Engineer: The target is a polyketide cyclase, with this sequence: MSFDAHHISQTIRRDPSDIAVFGGNPANLPQWAAGLSEGIRNEEGRWITDSPMGEVEVKFRPGIEFGILDHDVIFPDGTSMHNPLRVLHNDDVSEVVFTVYRLPNVSDEEFARDIAAVEKDLERLRDVLEG

The starting binder is a nanobody, numbered sequentially along its chain: EVQLVESGGGVVQPGRSLRLSCAASGFTLSNYTMHWVRQAPGKGLEWIGNIIPDGSAFYNPSLKSLVTISRDDSTNTLYLQMNSLRAEDTAIYYCARFGSSGSNIYSLELELSWGKGTLVTVSS

Analyst: All the structures and binding effects here are computed predictions, not laboratory measurements.

Engineer: In the binder's CDR3, F98 rests on target M53 and M81, while S100 grazes target V106 and D114. Is the binder with F98A/S100N predicted to be weaker or stronger?

Analyst: Weaker, so the start remains the working design. The candidate has no reliable placement from which to read contacts. Removing an aromatic ring from the methionines is a plausible cost, but the two mutations cannot be separated.

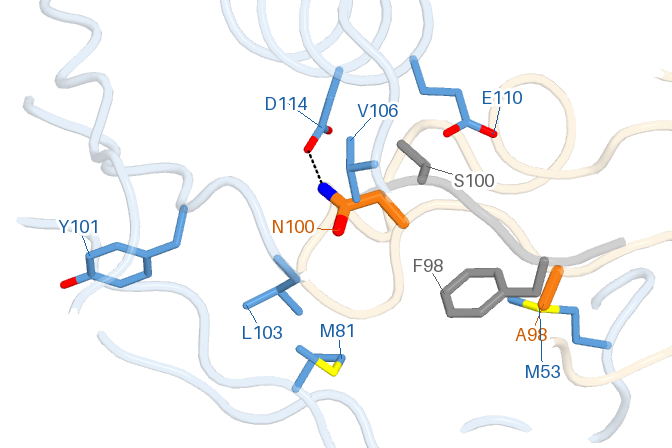
F98A/S100N near target M53, M81, V106 and D114, with old side chains gray, new ones orange and target residues blue. Throughout, dashed lines are the polar contacts of just the one model drawn; the description keeps to bonds found in a majority of the models.

Engineer: Binder G99 lightly touches target V106 and E110, and binder S107 brushes target G35. Tell me whether G99S/S107N gains or loses predicted affinity.

Analyst: It gains predicted affinity, and both mutations enter the working design. S99 only skims target E110, as N107 does target G35, while binder S101 now leans on target V106. The loop may settle differently, though these light contacts do not clearly explain the gain.

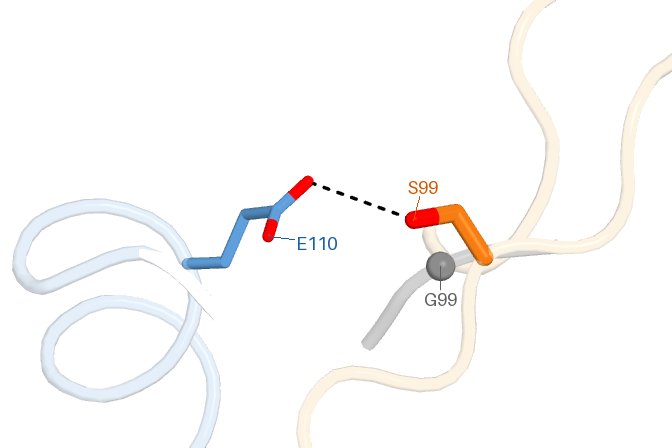
G99S beside target E110.

Engineer: L112, late in CDR3, sits against target M53. Does L112I hurt predicted binding?

Analyst: Yes, it hurts badly, and L112 stays. No dependable bound arrangement emerges. Isoleucine is as large and as hydrophobic as leucine, so I infer that shape matters here, with branching next to the backbone fitting poorly.

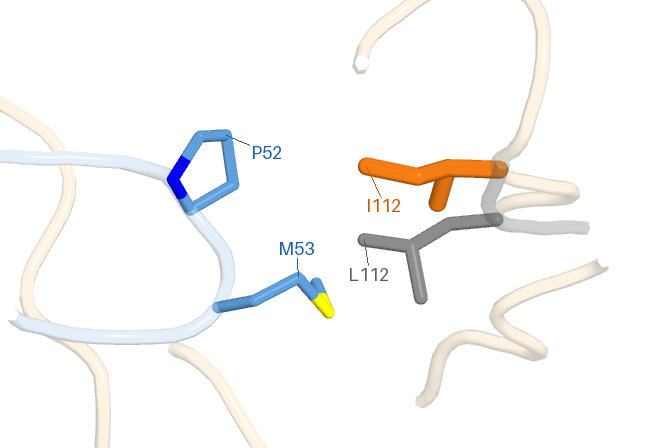
L112I beside target P52 and M53.

Engineer: Binder S101 contacts target V106 and hydrogen-bonds to D114, while binder L108 lies against target M53, V56 and F75. Say what S101N/L108M does to the modelled interaction.

Analyst: Nothing notable; it holds, and neither mutation is kept. N101 retains serine's contacts and also presses against target D114. M108 trades target F75 for S51, and binder L110 loses its backbone hydrogen bond to target R113. Each mutation preserves the general chemistry, so small gains and losses may cancel.

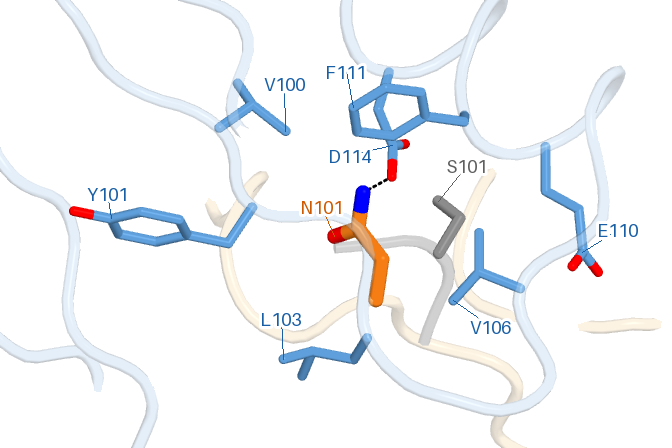
S101N among target V106, E110, F111 and D114.

Engineer: Back at binder L112, on target M53, does L112F represent an improvement in predicted binding?

Analyst: No, a large regression, so it is dropped. F112 reaches target P52 as well as M53, and binder N107 meets target A117. However, binder I52 leaves target D77, and binder L108 leaves target F75. The bulkier ring probably shifts the binder, again suggesting a site suited to leucine's shape.

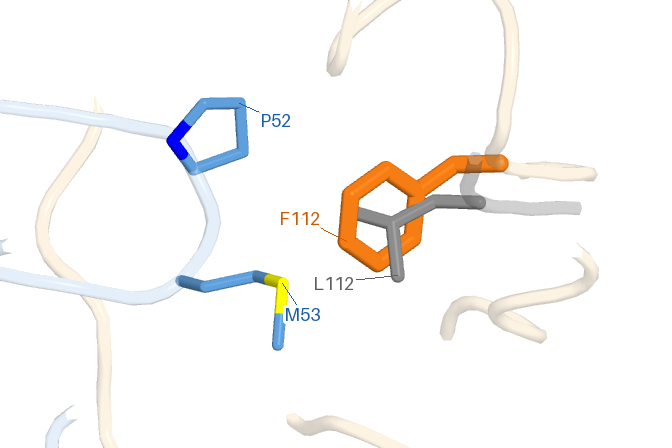
L112F beside target P52 and M53.

Engineer: Binder F98 covers target M53 and M81. Binder Y106 contacts target A33 and H71, hydrogen-bonds to H71, and pairs backbones with G35. How would F98I/Y106S change engagement?

Analyst: It greatly weakens predicted engagement and is set aside. The pose is too uncertain to interpret. Both aromatic rings disappear, which likely costs considerable buried surface, though I cannot say which matters more.

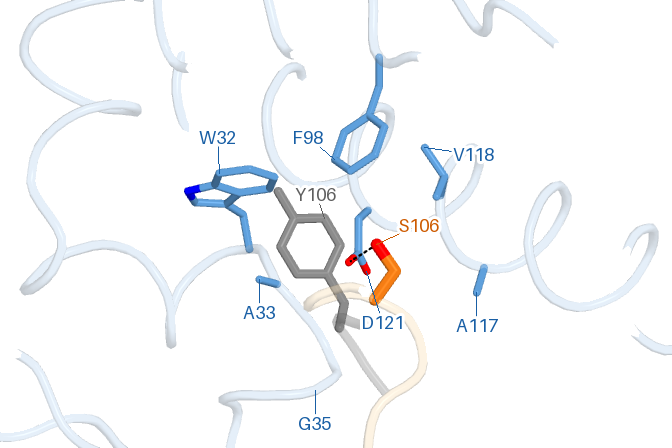
Y106S near target W32, A33, G35 and D121.

Engineer: Binder N104 rests against target V118. Is predicted binding weaker or stronger with N104S?

Analyst: Neither, so the working design is unchanged. S104 makes only glancing contact with target M81, N83 and D114, while binder E111 gains contact with target M53. Asparagine's packing appears dispensable, or is compensated elsewhere.

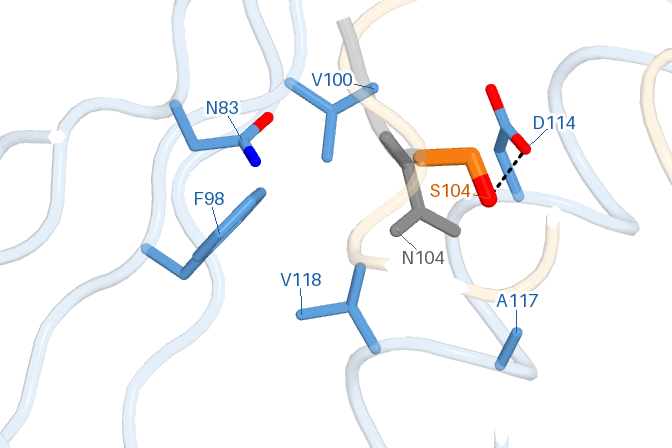
N104S near target N83, D114 and V118.

Engineer: Binder S101 touches target V106 and hydrogen-bonds to D114, and binder G102 skims target M81, Y101 and L103. Does S101E/G102E gain or lose affinity?

Analyst: It loses a great deal of predicted affinity and is discarded. There is no trustworthy pose, but adding negative charges near target E110 and D114 could cause repulsion. The long side chains may also crowd the loop.

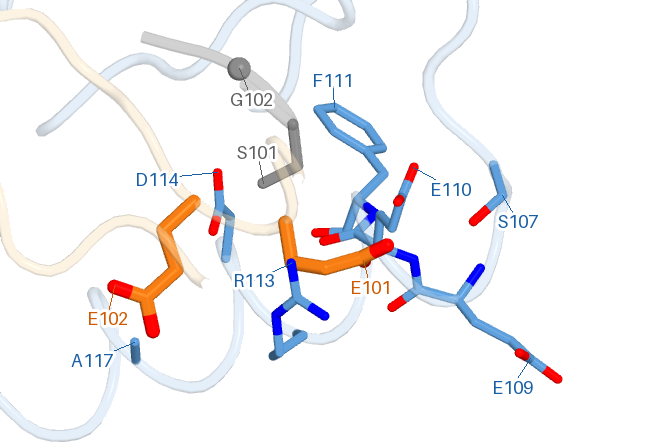
S101E/G102E laid onto the earlier design's pose, near target E110, R113 and D114.

Engineer: Binder L108 contacts target M53, V56 and F75, and binder L112 shares that methionine. What does L108D/L112V do to the interaction?

Analyst: It loosens the predicted interaction severely, and both leucines stay. The binder cannot be placed with confidence. Aspartate would bring charge into a hydrophobic patch, while valine is shorter than leucine and branches like isoleucine. Either could be responsible.

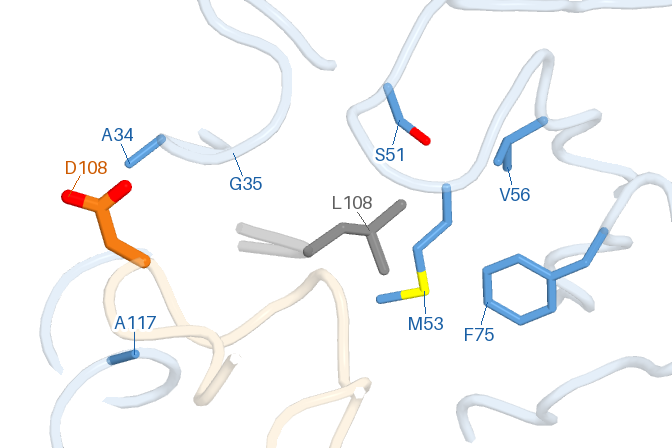
L108D laid onto the earlier design's pose, near target M53, V56 and F75.

Engineer: Binder F98 lies on target M53 and M81, and binder S100 just reaches target L103 and V106. Is F98I/S100W a predicted improvement in binding?

Analyst: No, a large regression, and it is not kept. Its bound geometry is unresolved. Tryptophan may be too large for this spot. Every candidate lacking binder F98 has also fared worse, though always with a second mutation present.

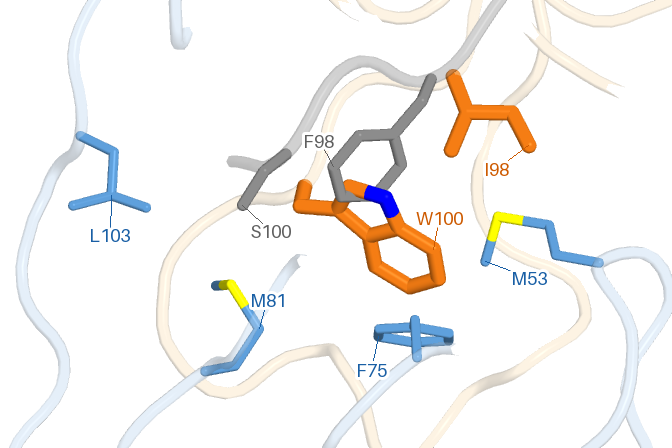
F98I/S100W near target M53, F75, M81 and L103.

Engineer: In CDR2, F58 leans on target D77. How would F58Y change engagement?

Analyst: It leaves predicted engagement essentially unchanged, and F58 stays. Y58 leans on the same aspartate, so the shared ring probably supplies the contact and the hydroxyl adds little.

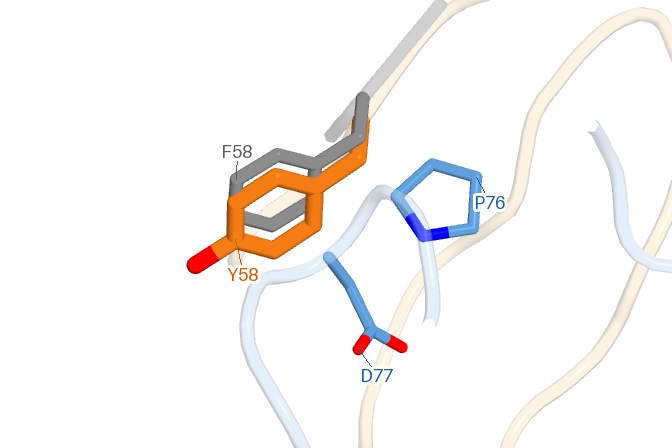
F58Y beside target P76 and D77.

Engineer: T33 in CDR1 grazes target D77, and binder G102 brushes target M81, Y101 and L103. Weaker or stronger in the predictions: the binder with T33K/G102S?

Analyst: Stronger, and both mutations join the working design. K33 forms a salt bridge with target D77, and both touches and hydrogen-bonds to T79. S102 hydrogen-bonds to the backbone of target Y101 through its own backbone and its side chain. Lysine's reach and charge, and serine's small hydroxyl group, look well matched to these partners, but neither mutation can take sole credit.

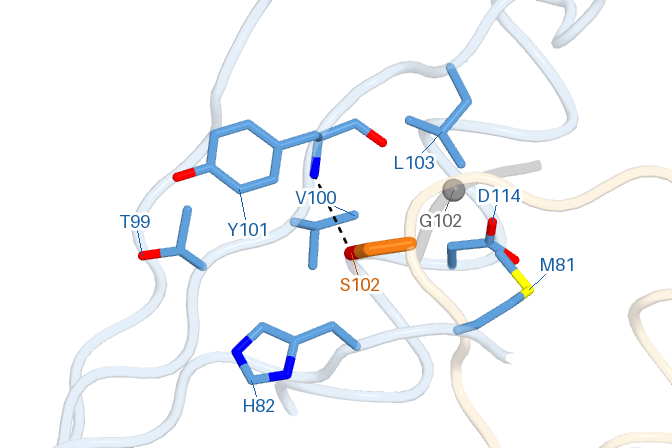
G102S near target M81, Y101 and L103.

Engineer: Binder F58 sits on target D77, and binder S102 now bonds to the backbone of target Y101. Does F58R/S102V hurt predicted binding?

Analyst: Yes, severely, so neither is adopted. R58 contacts target D77 without forming a salt bridge. V102 loses the bonds to target Y101 and lies against F75 instead. Binder I52 also leaves target D77, and binder S101 loses its hydrogen bond to target D114. This suggests a displaced loop, although either mutation could contribute.

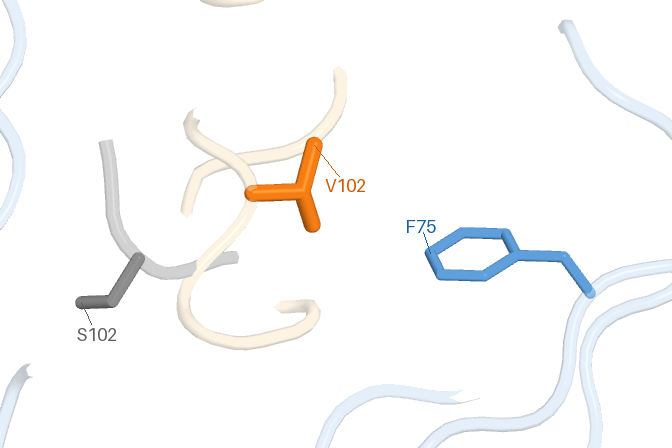
S102V near target F75, with the old binder laid onto the new pose.

Engineer: Binder S100 now rests on target M81, and the backbone of binder L110 hydrogen-bonds to target R113. Say what S100D/L110I does to the modelled interaction.

Analyst: It loosens it greatly, and the pair is dropped. D100 only grazes target L103 and V106, I110 touches target R113 without the hydrogen bond, and binder F98 loses target M81. Aspartate may be unwelcome among hydrophobic neighbours, or isoleucine may alter the backbone's path.

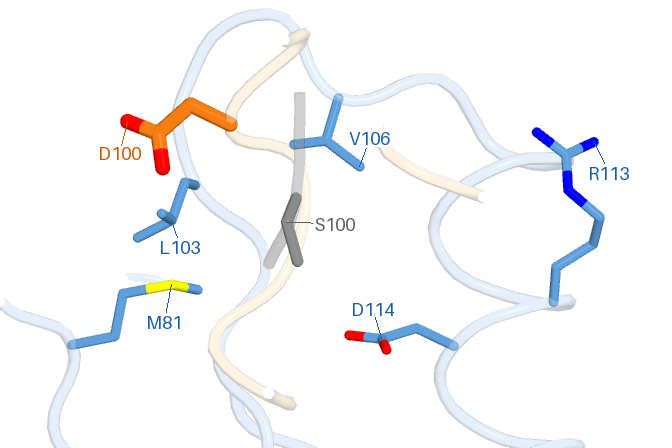
S100D near target M81, L103, V106 and D114.

Engineer: Taking binder S100 alone, with its contact on target M81, does S100R improve predicted binding?

Analyst: No, it is a regression, and serine stays. R100 merely brushes target L103, and binder R97 loses its salt bridge to target E110. Candidates with asparagine, tryptophan, aspartate and arginine here all fare worse, which points to size more than charge, though only arginine is tested alone.

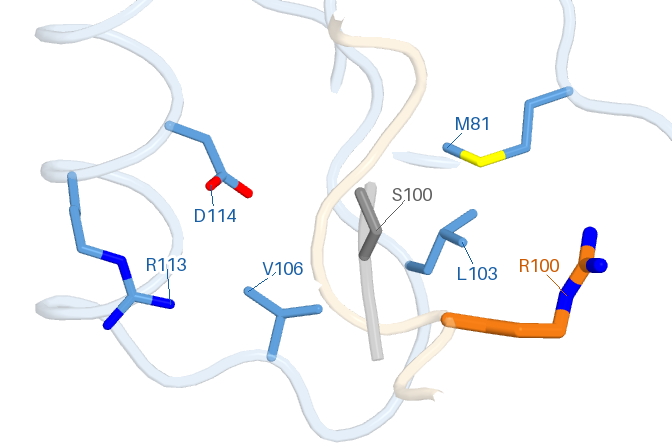
S100R near target M81, L103, V106 and R113.

Engineer: Binder S101 contacts target F111 and D114, hydrogen-bonding to the latter through backbone and side chain. Binder L108 touches target S51, M53, V56 and F75. How would S101K/L108I change engagement?

Analyst: It weakens predicted engagement and is not carried forward. K101 abandons target D114 for a salt bridge with E110, while binder R97 loses its own bridge there. I108 keeps target M53 and F75 but exchanges S51 and V56 for P52. Binder K33 and Y106 also lose packing against target T79 and L29, respectively. The new bridge seems only to replace an existing one, at a cost elsewhere.

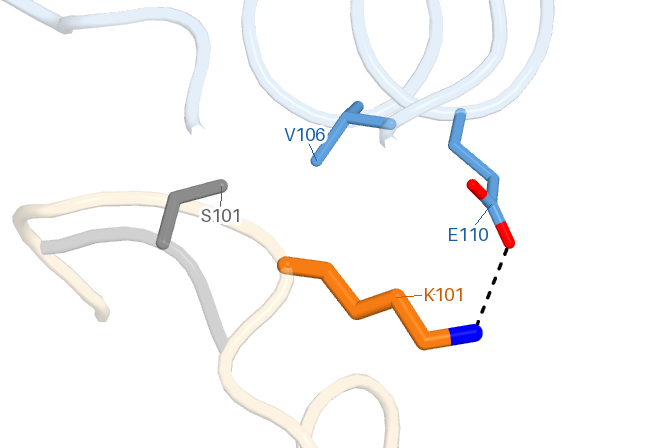
S101K near target V106 and E110, with the old binder laid onto the new pose.

Engineer: Binder N104 still lies against target V118. Is the binder with N104T expected to be weaker or stronger?

Analyst: Stronger, and N104T enters the working design. T104 lightly touches target N83, D114 and V118, and binder F98 loses target M81, so the contacts do not explain the gain. Since serine is neutral here, threonine's extra methyl group might help shape the loop.

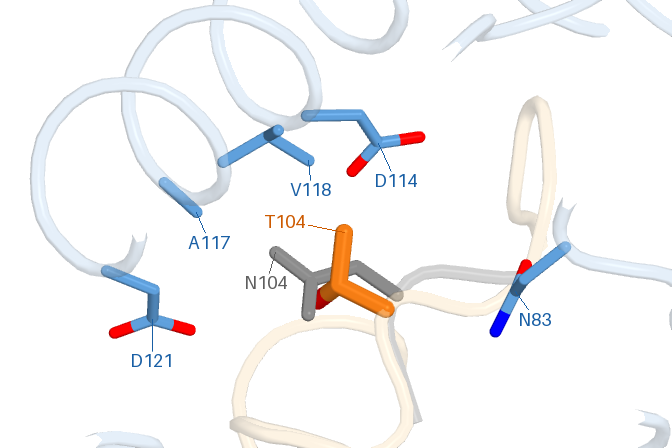
N104T near target N83, D114 and V118.

Engineer: Binder S103 skims the target's M81, N83 and F98. Tell me whether S103F gains or loses predicted affinity.

Analyst: It loses predicted affinity, so S103 stays. F103 settles on target M81 and makes a backbone hydrogen bond to N83, while binder S101 gains target V106. But binder Y32 loses its hydrogen bond to target N105, binder L108 leaves target F75, and binder E111 loses its salt bridge to target R113. Accommodating the ring apparently disturbs the wider interface.

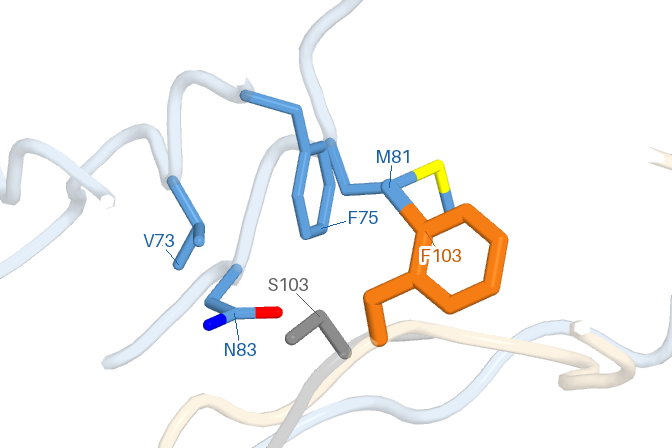
S103F near target V73, F75, M81 and N83.

Engineer: Which design comes out best overall?

Analyst: The one carrying T33K/G99S/G102S/N104T/S107N. Its predicted binding is far better than the start's, and its interface is modelled with confidence. Its sequence is: EVQLVESGGGVVQPGRSLRLSCAASGFTLSNYKMHWVRQAPGKGLEWIGNIIPDGSAFYNPSLKSLVTISRDDSTNTLYLQMNSLRAEDTAIYYCARFSSSSSTIYNLELELSWGKGTLVTVSS

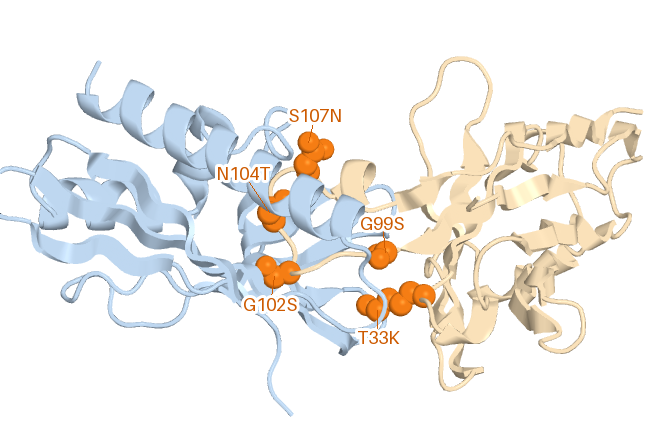
The whole final complex, with the target pale blue, the binder pale orange and side chains that differ from the start as orange spheres.

Engineer: What does this target want from a binder?

Analyst: The predictions favor hydrophobic cover over target P52, M53, V56 and F75, supplied by binder F98, L108 and L112 alongside framework L45, W47 and W114. Position 112 prefers leucine specifically, while 108 appears to tolerate methionine. Aromatic Y106 covers another patch, around target L29, W32 and A33.

They also favor complementary partners for the target's acids: binder K33, N50 and an aromatic ring at 58 around target D77, binder R97 and S99 at target E110, and a neutral hydrogen-bond donor at binder 101 for target D114. Binder positions 99 to 104 do best with small polar side chains, including S102 against the backbone of target Y101 and threonine at 104.

The changes to avoid are bulk or charge at binder 100 to 103, reshaping L112, and, on evidence from paired mutations only, charging position 108 or removing the rings at 98 and 106. A new local contact is unlikely to improve predicted binding if established contacts elsewhere are lost to make it.